The target was a Streptomyces killer toxin-like beta/gamma crystallin domain-containing protein from Actinomycetes, possibly represented here by a single domain. Its sequence was: MRHPTRRFATAAAVAAVLTGATTLAAPAASAVTPGAGFQYWSLNCQTWETAGGDGTLACTGTQAGTWRAKVKCSFGFTYYGNWQHNNSGGTWYSTADSNCYWGVSDISLTTST

The binder was an antibody Fv, numbered sequentially along each of its heavy and light chains, and it began as: VH: QVQLVQSGAEVKKPGSSVKVSCKASGYTFTKYYMHWVRQAPGQGLEWIGVIDPSNGQTAYNQKFKGRATITADKSTSTAYMELSSLRSEDTAVYYCARGWGIDDDDGFGMDVWGQGTLVTVSS VL: QIQLTQSPSSLSASVGDRVTITCSASSSVDYLYWYQQKPGKAPKAWIYKTSNLESGVPSRFSGSGSGTDYTLTISSLQPEDFATYYCQQPSPNQPTFGGGTKVEIK

Computed backbone of the complex, before any changes:
Amino acid sequence: MRHPTRRFATAAAVAAVLTGATTLAAPAASAVTPGAGFQYWSLNCQTWETAGGDGTLACTGTQAGTWRAKVKCSFGFTYYGNWQHNNSGGTWYSTADSNCYWGVSDISLTTST
Amino acid sequence: QVQLVQSGAEVKKPGSSVKVSCKASGYTFTKYYMHWVRQAPGQGLEWIGVIDPSNGQTAYNQKFKGRATITADKSTSTAYMELSSLRSEDTAVYYCARGWGIDDDDGFGMDVWGQGTLVTVSS
Amino acid sequence: QIQLTQSPSSLSASVGDRVTITCSASSSVDYLYWYQQKPGKAPKAWIYKTSNLESGVPSRFSGSGSGTDYTLTISSLQPEDFATYYCQQPSPNQPTFGGGTKVEIK
């Protein structure tokens, strides 16, 4: 189903790591506009909107745990990408089949807990 | 409680523009979409477009072919809709309507409506 | 964009009658909204997400449906139910409204 089942956004655990202003103001869900990046614990993550209005989150590094993309469509629903883990390092991709008609508004990282 | 109050009726000539205001109160203006809908006399409801007041992003019904411009002023909690190149068929009551919360993932439902602004276009 | 066809376009019924209004979508939608509009007034949100009554809506109203076919039912029509009822699909690509059903009391 293209629409989520009215799934409400689950509060993502946000790792407050060293940041500029030491942003303890927790990038709640670390949502960024497509094209921007962020850091999640030891992962360096990048985001972009792909063809057809999908959103992708890619994270590089070694970090225990699972994560996935949370993609909010402009004027639309929230979609979640495939689960990933970086237990053995590398770059891994989570893409939501969001098909955002009005474009992707923001992308963040979410976890299972 | 939640209220949307619109500017007063307008009489316009063909070719001119009109700008209707919608002042919101009783809720956090930047957390809800704001829609504009019109209703020609004796006719049904027609969606014009929507704004996200938190960032100014807009989306429009293609029928208006760039003639409609929706804006929002966060400091006054006021949305605006401007329609240019007016024609007699633009005669209608124009409504602002609050959408569901931006984070609520509920699409384009409209739960609170303004009282309407009659725009009459005649030569 | 998804077209909504309401049936009937108007009806006249007696107090106490069961009234059913239908709304058919040109393609499947996840849920539907209903609005009540009285003459000279703004529309009022009436039923949201297919079957949920807005606050203050009498329990004689109900909504149901799925896919392309949706209904609004008034179990026992009352004089204050005289109004036009509109369905709306809230698709994020472009919301659309049905043409309306005018309900008149005999």

The site on the target comprised strand residues Lys70, Lys72, Cys73 and Gly76 through Tyr80, together with loop residues Ser74, Phe75, Asn99, Tyr101 and Trp102. All structures and effects described here were computed, and none was confirmed by experiment. Each mutant was made from, and compared with, the best design up to that point, called the parent.

The first mutant carried light Y31R, which exchanged an aromatic ring in CDR-L1 for a long, positively charged side chain. The starting Fv could not be placed reliably on the target, so light Tyr31 had no assignable partners. The mutation was predicted to be neutral and was not kept. The mutant's placement was also uncertain, leaving no contacts to interpret.

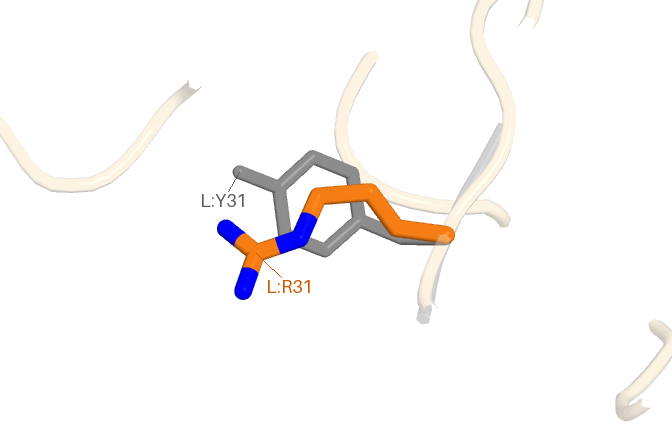
Light Y31R, with the old binder overlaid on the new pose, the old side chain gray and the new one orange; target residues, blue in the close-ups, were too distant to be drawn here. Dashes in these pictures mark polar contacts in a single prediction; the text goes by what most predictions agree on, which may be fewer bonds.

Heavy V50H/D105E put a polar ring in place of a small hydrophobic group in CDR-H2 and lengthened an acidic side chain in CDR-H3. What the original residues touched was unknown. This mutant was a poorer predicted binder and was discarded. It adopted no dependable orientation, and the loss could not be traced to either mutation.

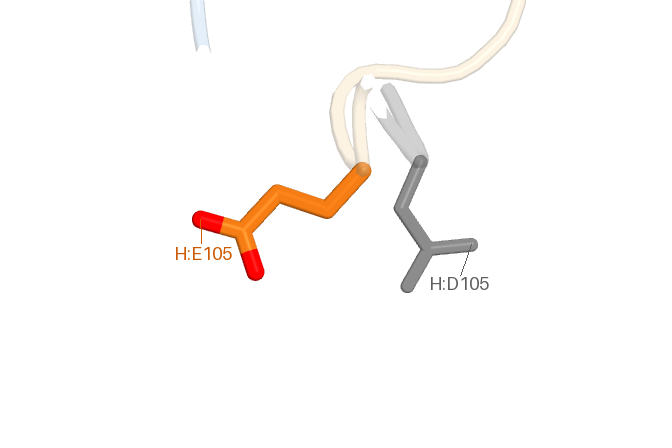
Heavy D105E, with the old binder overlaid on the new pose and no target residue near enough to draw.

Heavy D106R reversed a charge in the run of aspartates in CDR-H3, again at a position with no defined partners. Predicted binding was essentially unchanged, and the parent stayed. No trustworthy contacts emerged for the arginine. Making this loop less negative was apparently not sufficient to settle the complex.

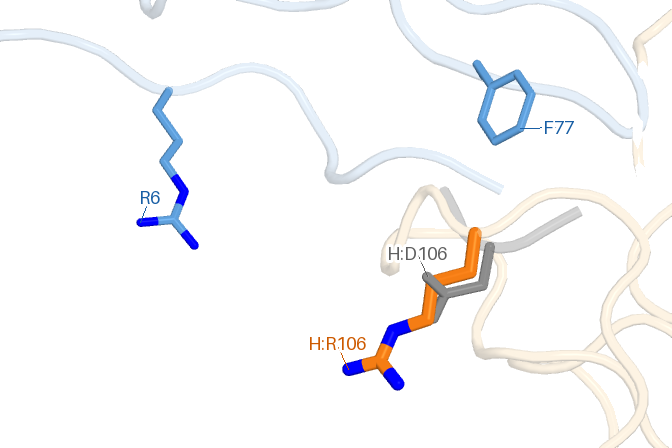
Heavy D106R, shown with target Arg6 and Phe77.

Heavy D105T/D106I was combined with light P92S, removing two carboxylates from CDR-H3 and a proline from CDR-L3, all with undetermined contacts. The combination was predicted to be neutral and was set aside. Its model did show interactions: heavy Thr105 lay against target Phe77, heavy Ile106 grazed the same ring, and the backbone of light Ser92 hydrogen-bonded to target Trp102. Recognizable contacts therefore did not by themselves mean stronger predicted binding.

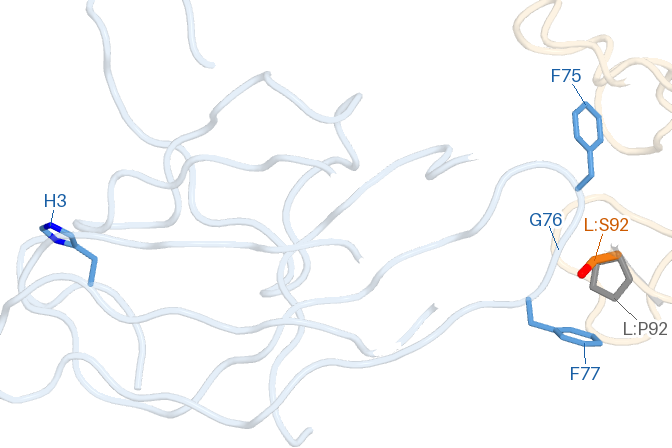
Light P92S, shown with target His3, Phe75, Gly76 and Phe77.

Heavy D105S changed just one of those aspartates, whose partners in the parent were unresolved, to a small hydroxyl-bearing residue. Predicted affinity held level, and the mutation was not retained. Like threonine before it, heavy Ser105 rested against target Phe77. An uncharged side chain could apparently sit beside that ring, but perhaps buried too little surface to matter.

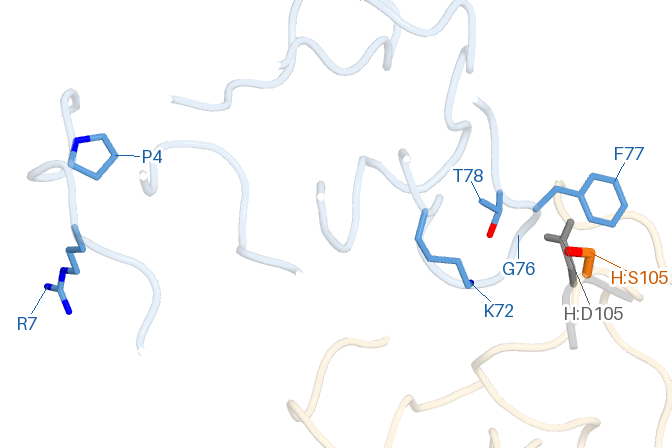
Heavy D105S, shown with target Pro4, Arg7, Lys72, Gly76, Phe77 and Thr78.

In heavy D52I/Q57V, two polar CDR-H2 residues with no established contacts became branched and hydrophobic. Predicted binding was weaker, so the starting design remained the parent. The mutant's position on the target was too uncertain to supply a reason, and the effects of the two mutations could not be separated.

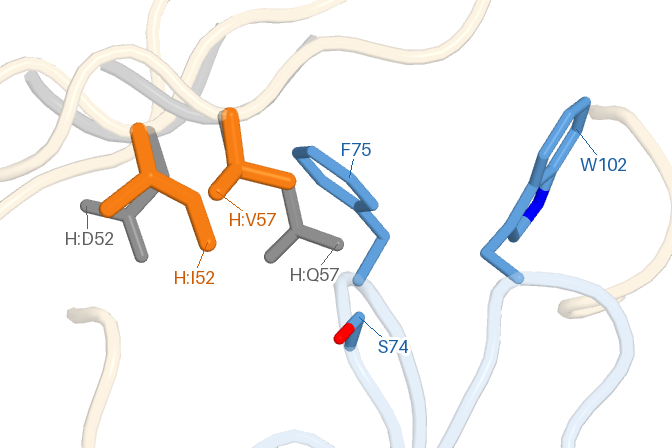
Heavy D52I/Q57V, shown with target Ser74, Phe75 and Trp102.

Heavy Q57K and light D30E together added a positive charge to CDR-H2 and extended an acidic side chain in CDR-L1 by one methylene group. Neither original residue had identifiable partners. Predicted affinity rose, and this mutant became the parent. Heavy Lys57 hydrogen-bonded to target Ser74 and to the backbone of target Trp102, while lying along target Ser74 and Phe75. Light Glu30 only brushed target Phe77. Lysine plausibly suited this mixed surface because its hydrocarbon stem can cover a ring while its amino group reaches oxygen acceptors. Neither mutation was tested alone, however, so the gain belonged to the pair.

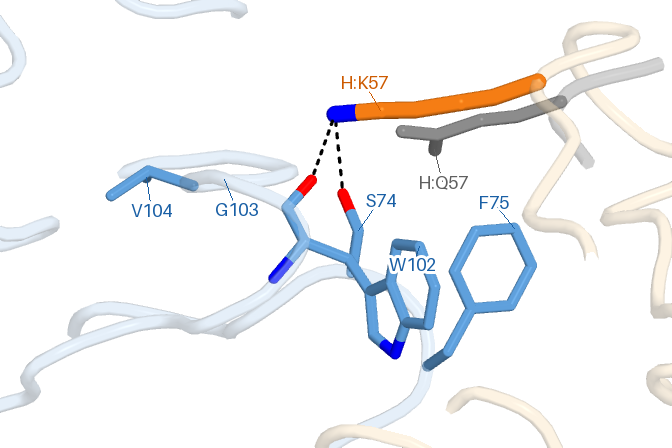
Heavy Q57K, shown with target Ser74, Phe75, Trp102, Gly103 and Val104.

Light N93S shortened a CDR-L3 residue that, in the new parent, leaned on target Tyr101. The mutant was neither a better nor a poorer predicted binder, and the parent was retained. Light Ser93 preserved the tyrosine contact and added a hydrogen bond from its backbone to target Trp102. An added hydrogen bond may yield little when it merely replaces one to water.

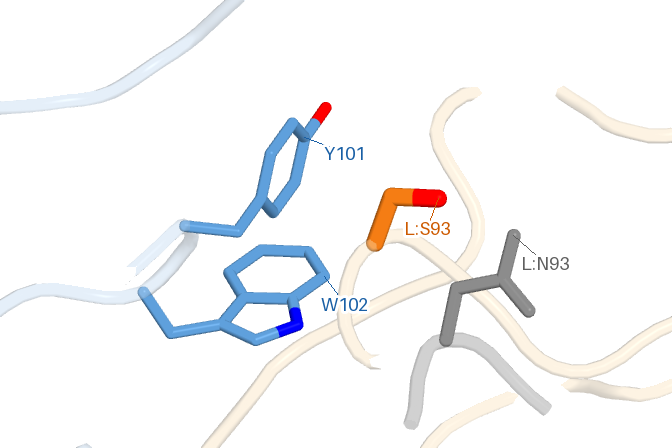
Light N93S, shown with target Tyr101 and Trp102.

Light N93H replaced the same asparagine beside target Tyr101 with a larger imidazole. This too was predicted to be neutral and was not adopted. Histidine behaved as serine had, touching target Tyr101 and bonding through its backbone to target Trp102. The position seemed tolerant of polar side chains of differing size.

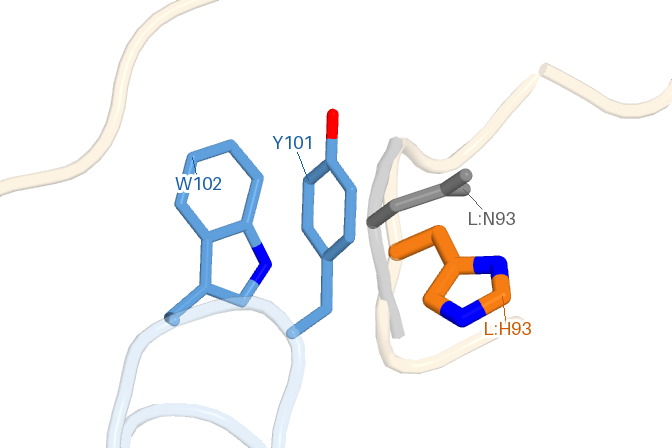
Light N93H, with the old binder overlaid on the new pose, shown with target Tyr101 and Trp102.

Light P95F introduced an aromatic ring farther along CDR-L3, where proline had made no persistent contact with the target. The mutation was predicted to be beneficial and was carried forward. Light Phe95 met target Phe75, and the Fv shifted on the site. Heavy Trp47, a framework residue, came against target Trp102, and heavy Trp100 against target Gly76 and Phe77. In exchange, heavy Asp52 drew back from target Phe75, and heavy Lys57 lost its packing with target Ser74 and its bond to the backbone of target Trp102. The benefit probably came from better burial of aromatic surface across the interface, some of it away from the mutation itself.

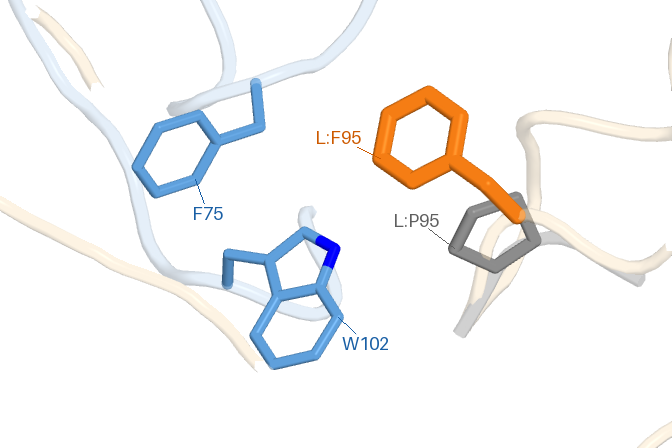
Light P95F, with the old binder overlaid on the new pose, shown with target Phe75 and Trp102.

Light L32I moved the branch point of a CDR-L1 side chain that had no lasting contact with the target. Predicted binding stayed about the same, and the parent was unchanged. Isoleucine did not engage the target either, as might be expected of a conservative exchange outside the contact surface.

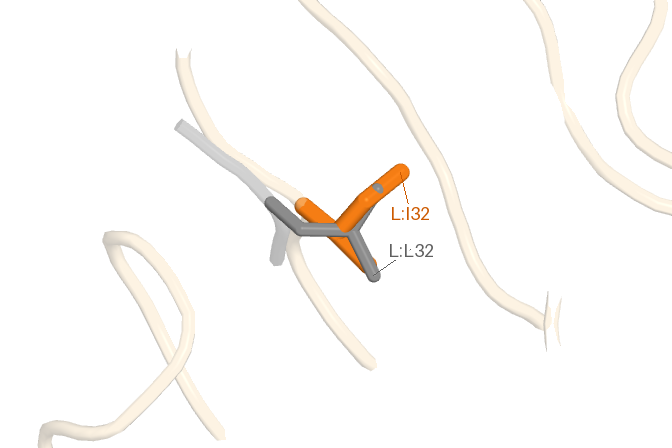
Light L32I, with no target residue close enough to appear.

Heavy A59R placed a long, charged side chain in CDR-H2, where alanine had nestled against target Phe75 and Trp102. Predicted affinity fell sharply, and the mutant was dropped. Arginine still touched both rings, and heavy Asp52 regained its packing with target Phe75, so lost contacts did not explain the result. More likely, a spot suited to a methyl group accommodated the bulk and charge of arginine poorly.

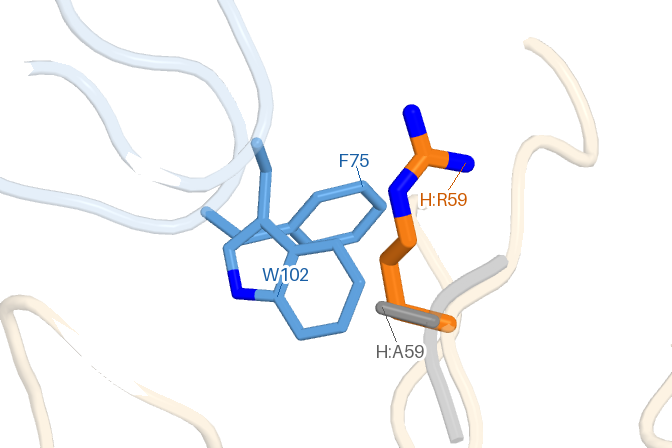
Heavy A59R, shown with target Phe75 and Trp102.

Heavy D52S/D104N was joined with light F95W. In the parent, heavy Asp52 and Asp104 made only glancing contact with target Phe75 and Arg7, respectively, whereas light Phe95 sat against target Phe75. The mutant was a much poorer predicted binder and was rejected. It could no longer be placed reliably on the target. The larger indole may have disturbed the arrangement that phenylalanine had brought about, but the removal of either carboxylate could also have contributed.

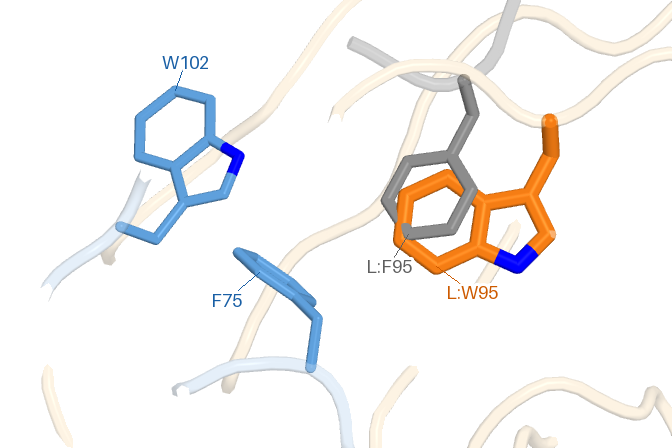
Light F95W, shown with target Phe75 and Trp102.

Heavy F108H, in CDR-H3, was combined with light L32I/N93S. Of the residues replaced, only light Asn93 had consistently touched the target, at Tyr101. Predicted binding was stronger, and all three mutations passed into the parent. The contacts at these positions offered no explanation: heavy His108 and light Ile32 had no regular partners on the target, and light Ser93 merely skimmed target Tyr101. Both light mutations had been neutral alone, though N93S was tested in an earlier parent. An indirect effect of histidine on loop shape was therefore possible, as was cooperation among the three.

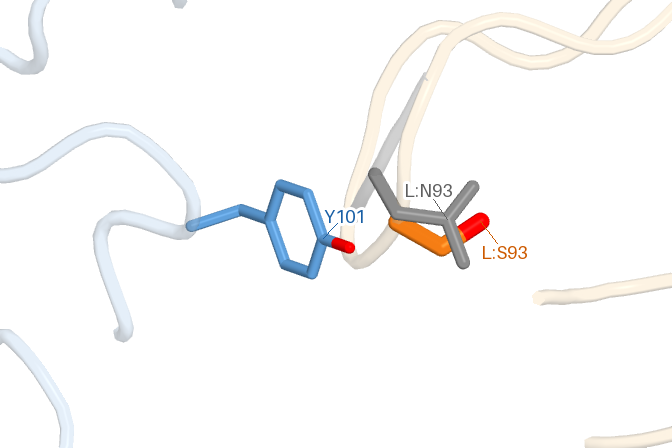
Light N93S, shown with target Tyr101.

Heavy Y33F/D52S with light Y33M altered a tyrosine in the first CDR of each chain, along with the aspartate that grazed target Phe75. Heavy Tyr33 had both packed against target Phe75 and hydrogen-bonded to its backbone, and light Tyr33 had lain against target Phe77. The set was predicted to be strongly deleterious and was not kept. Heavy Phe33 touched target Phe75 and Trp102 but, lacking a hydroxyl, lost the hydrogen bond, while light Met33 made no stable contact. Heavy Ser52 met target Trp102 and light Glu30 met target Phe77. Elsewhere, the hydrogen bonds from heavy Lys57 to target Ser74 and from heavy Asp105 to target Thr78 disappeared, as did the salt bridge between heavy Asp103 and target Lys72. The new packing apparently could not replace the tyrosine contacts and polar links, although no single mutation could be blamed.

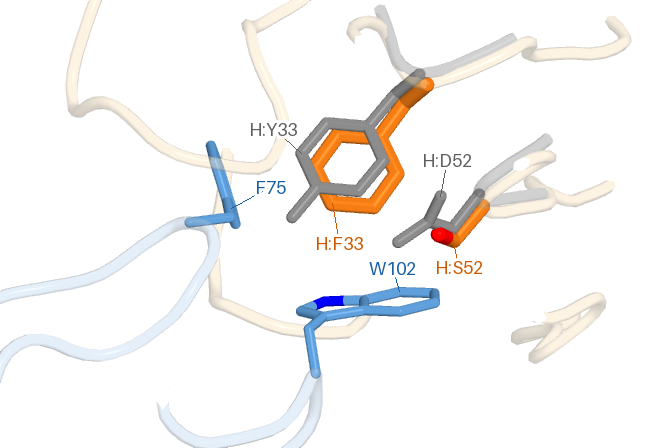
Heavy Y33F/D52S, with the old binder overlaid on the new pose, shown with target Phe75 and Trp102.

Heavy A59L/D103K enlarged the alanine beside target Phe75 and Trp102 and reversed the charge paired with target Lys72. Predicted binding was far weaker, and the parent stood. Heavy Leu59 still reached both rings, but the Fv moved, and heavy Lys103 formed a salt bridge with target Asp106 instead. Heavy Trp47 left target Trp102, and heavy Lys57 and Asp105 lost their hydrogen bonds to target Ser74 and Thr78, respectively. Crowding at heavy position 59 would fit both this result and the one with arginine, though the charge reversal may have mattered as much.

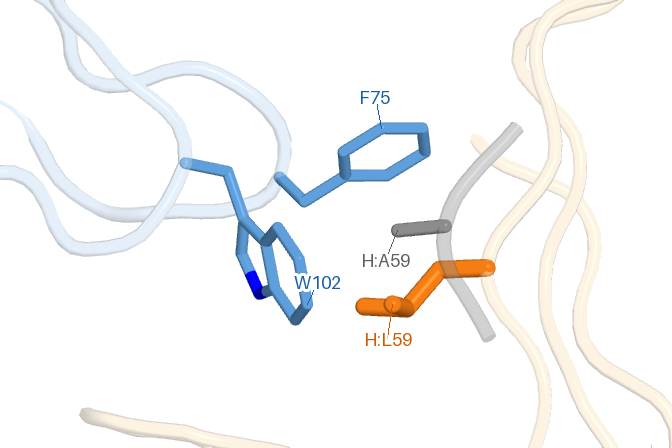
Heavy A59L, shown with target Phe75 and Trp102.

The best design overall carried heavy Q57K/F108H and light D30E/L32I/N93S/P95F. It was a far better predicted binder than the starting Fv, although its interface was modelled with only moderate confidence. Its sequence was: VH: QVQLVQSGAEVKKPGSSVKVSCKASGYTFTKYYMHWVRQAPGQGLEWIGVIDPSNGKTAYNQKFKGRATITADKSTSTAYMELSSLRSEDTAVYYCARGWGIDDDDGHGMDVWGQGTLVTVSS VL: QIQLTQSPSSLSASVGDRVTITCSASSSVEYIYWYQQKPGKAPKAWIYKTSNLESGVPSRFSGSGSGTDYTLTISSLQPEDFATYYCQQPSPSQFTFGGGTKVEIK

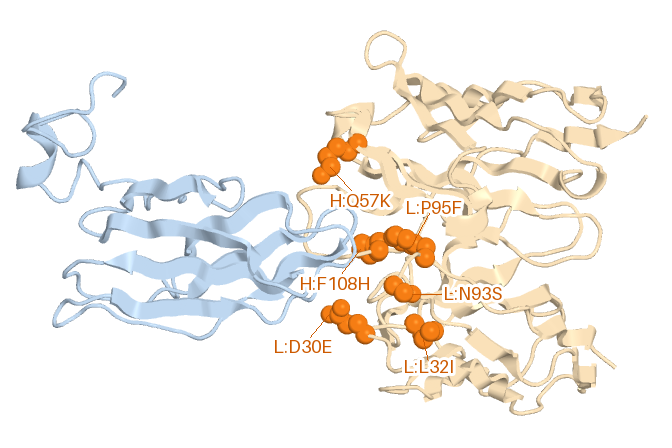
The whole final complex, with the target pale blue, the binder pale orange and the side chains that differ from the start as orange spheres.

The predictions favored a binder that enclosed the target's aromatic rings. In the final model, target Phe75 was covered by heavy Tyr33, Val50, Lys57 and Ala59. Target Phe77 was surrounded by heavy Trp100 and light Tyr31, Tyr33, Lys49, Pro90 and Ser91, while target Trp102 met heavy Trp47, heavy Ala59 and light Gln94. Phenylalanine was preferred to proline at light position 95, perhaps for its effect on orientation, since it was not among the final direct contacts.

Around this core, the favored design supplied matched polar groups: the heavy Tyr33 hydroxyl for the backbone of target Phe75, heavy Lys57 for target Ser74, and heavy Asp103 and the backbone of heavy Ile102 for target Lys72. Acidic residues also served the neighboring strand positions, with heavy Asp105 bonding to target Thr78 and Tyr80 and light Glu30 to target Tyr79. Light positions 32 and 93 tolerated the exchanges tried. The predictions argued for keeping heavy position 59 small. On the less certain evidence of combined mutations, they also argued against tryptophan at light position 95, a positive charge at heavy position 103, and the replacement of heavy Val50, heavy Asp52 or Tyr33 of either chain.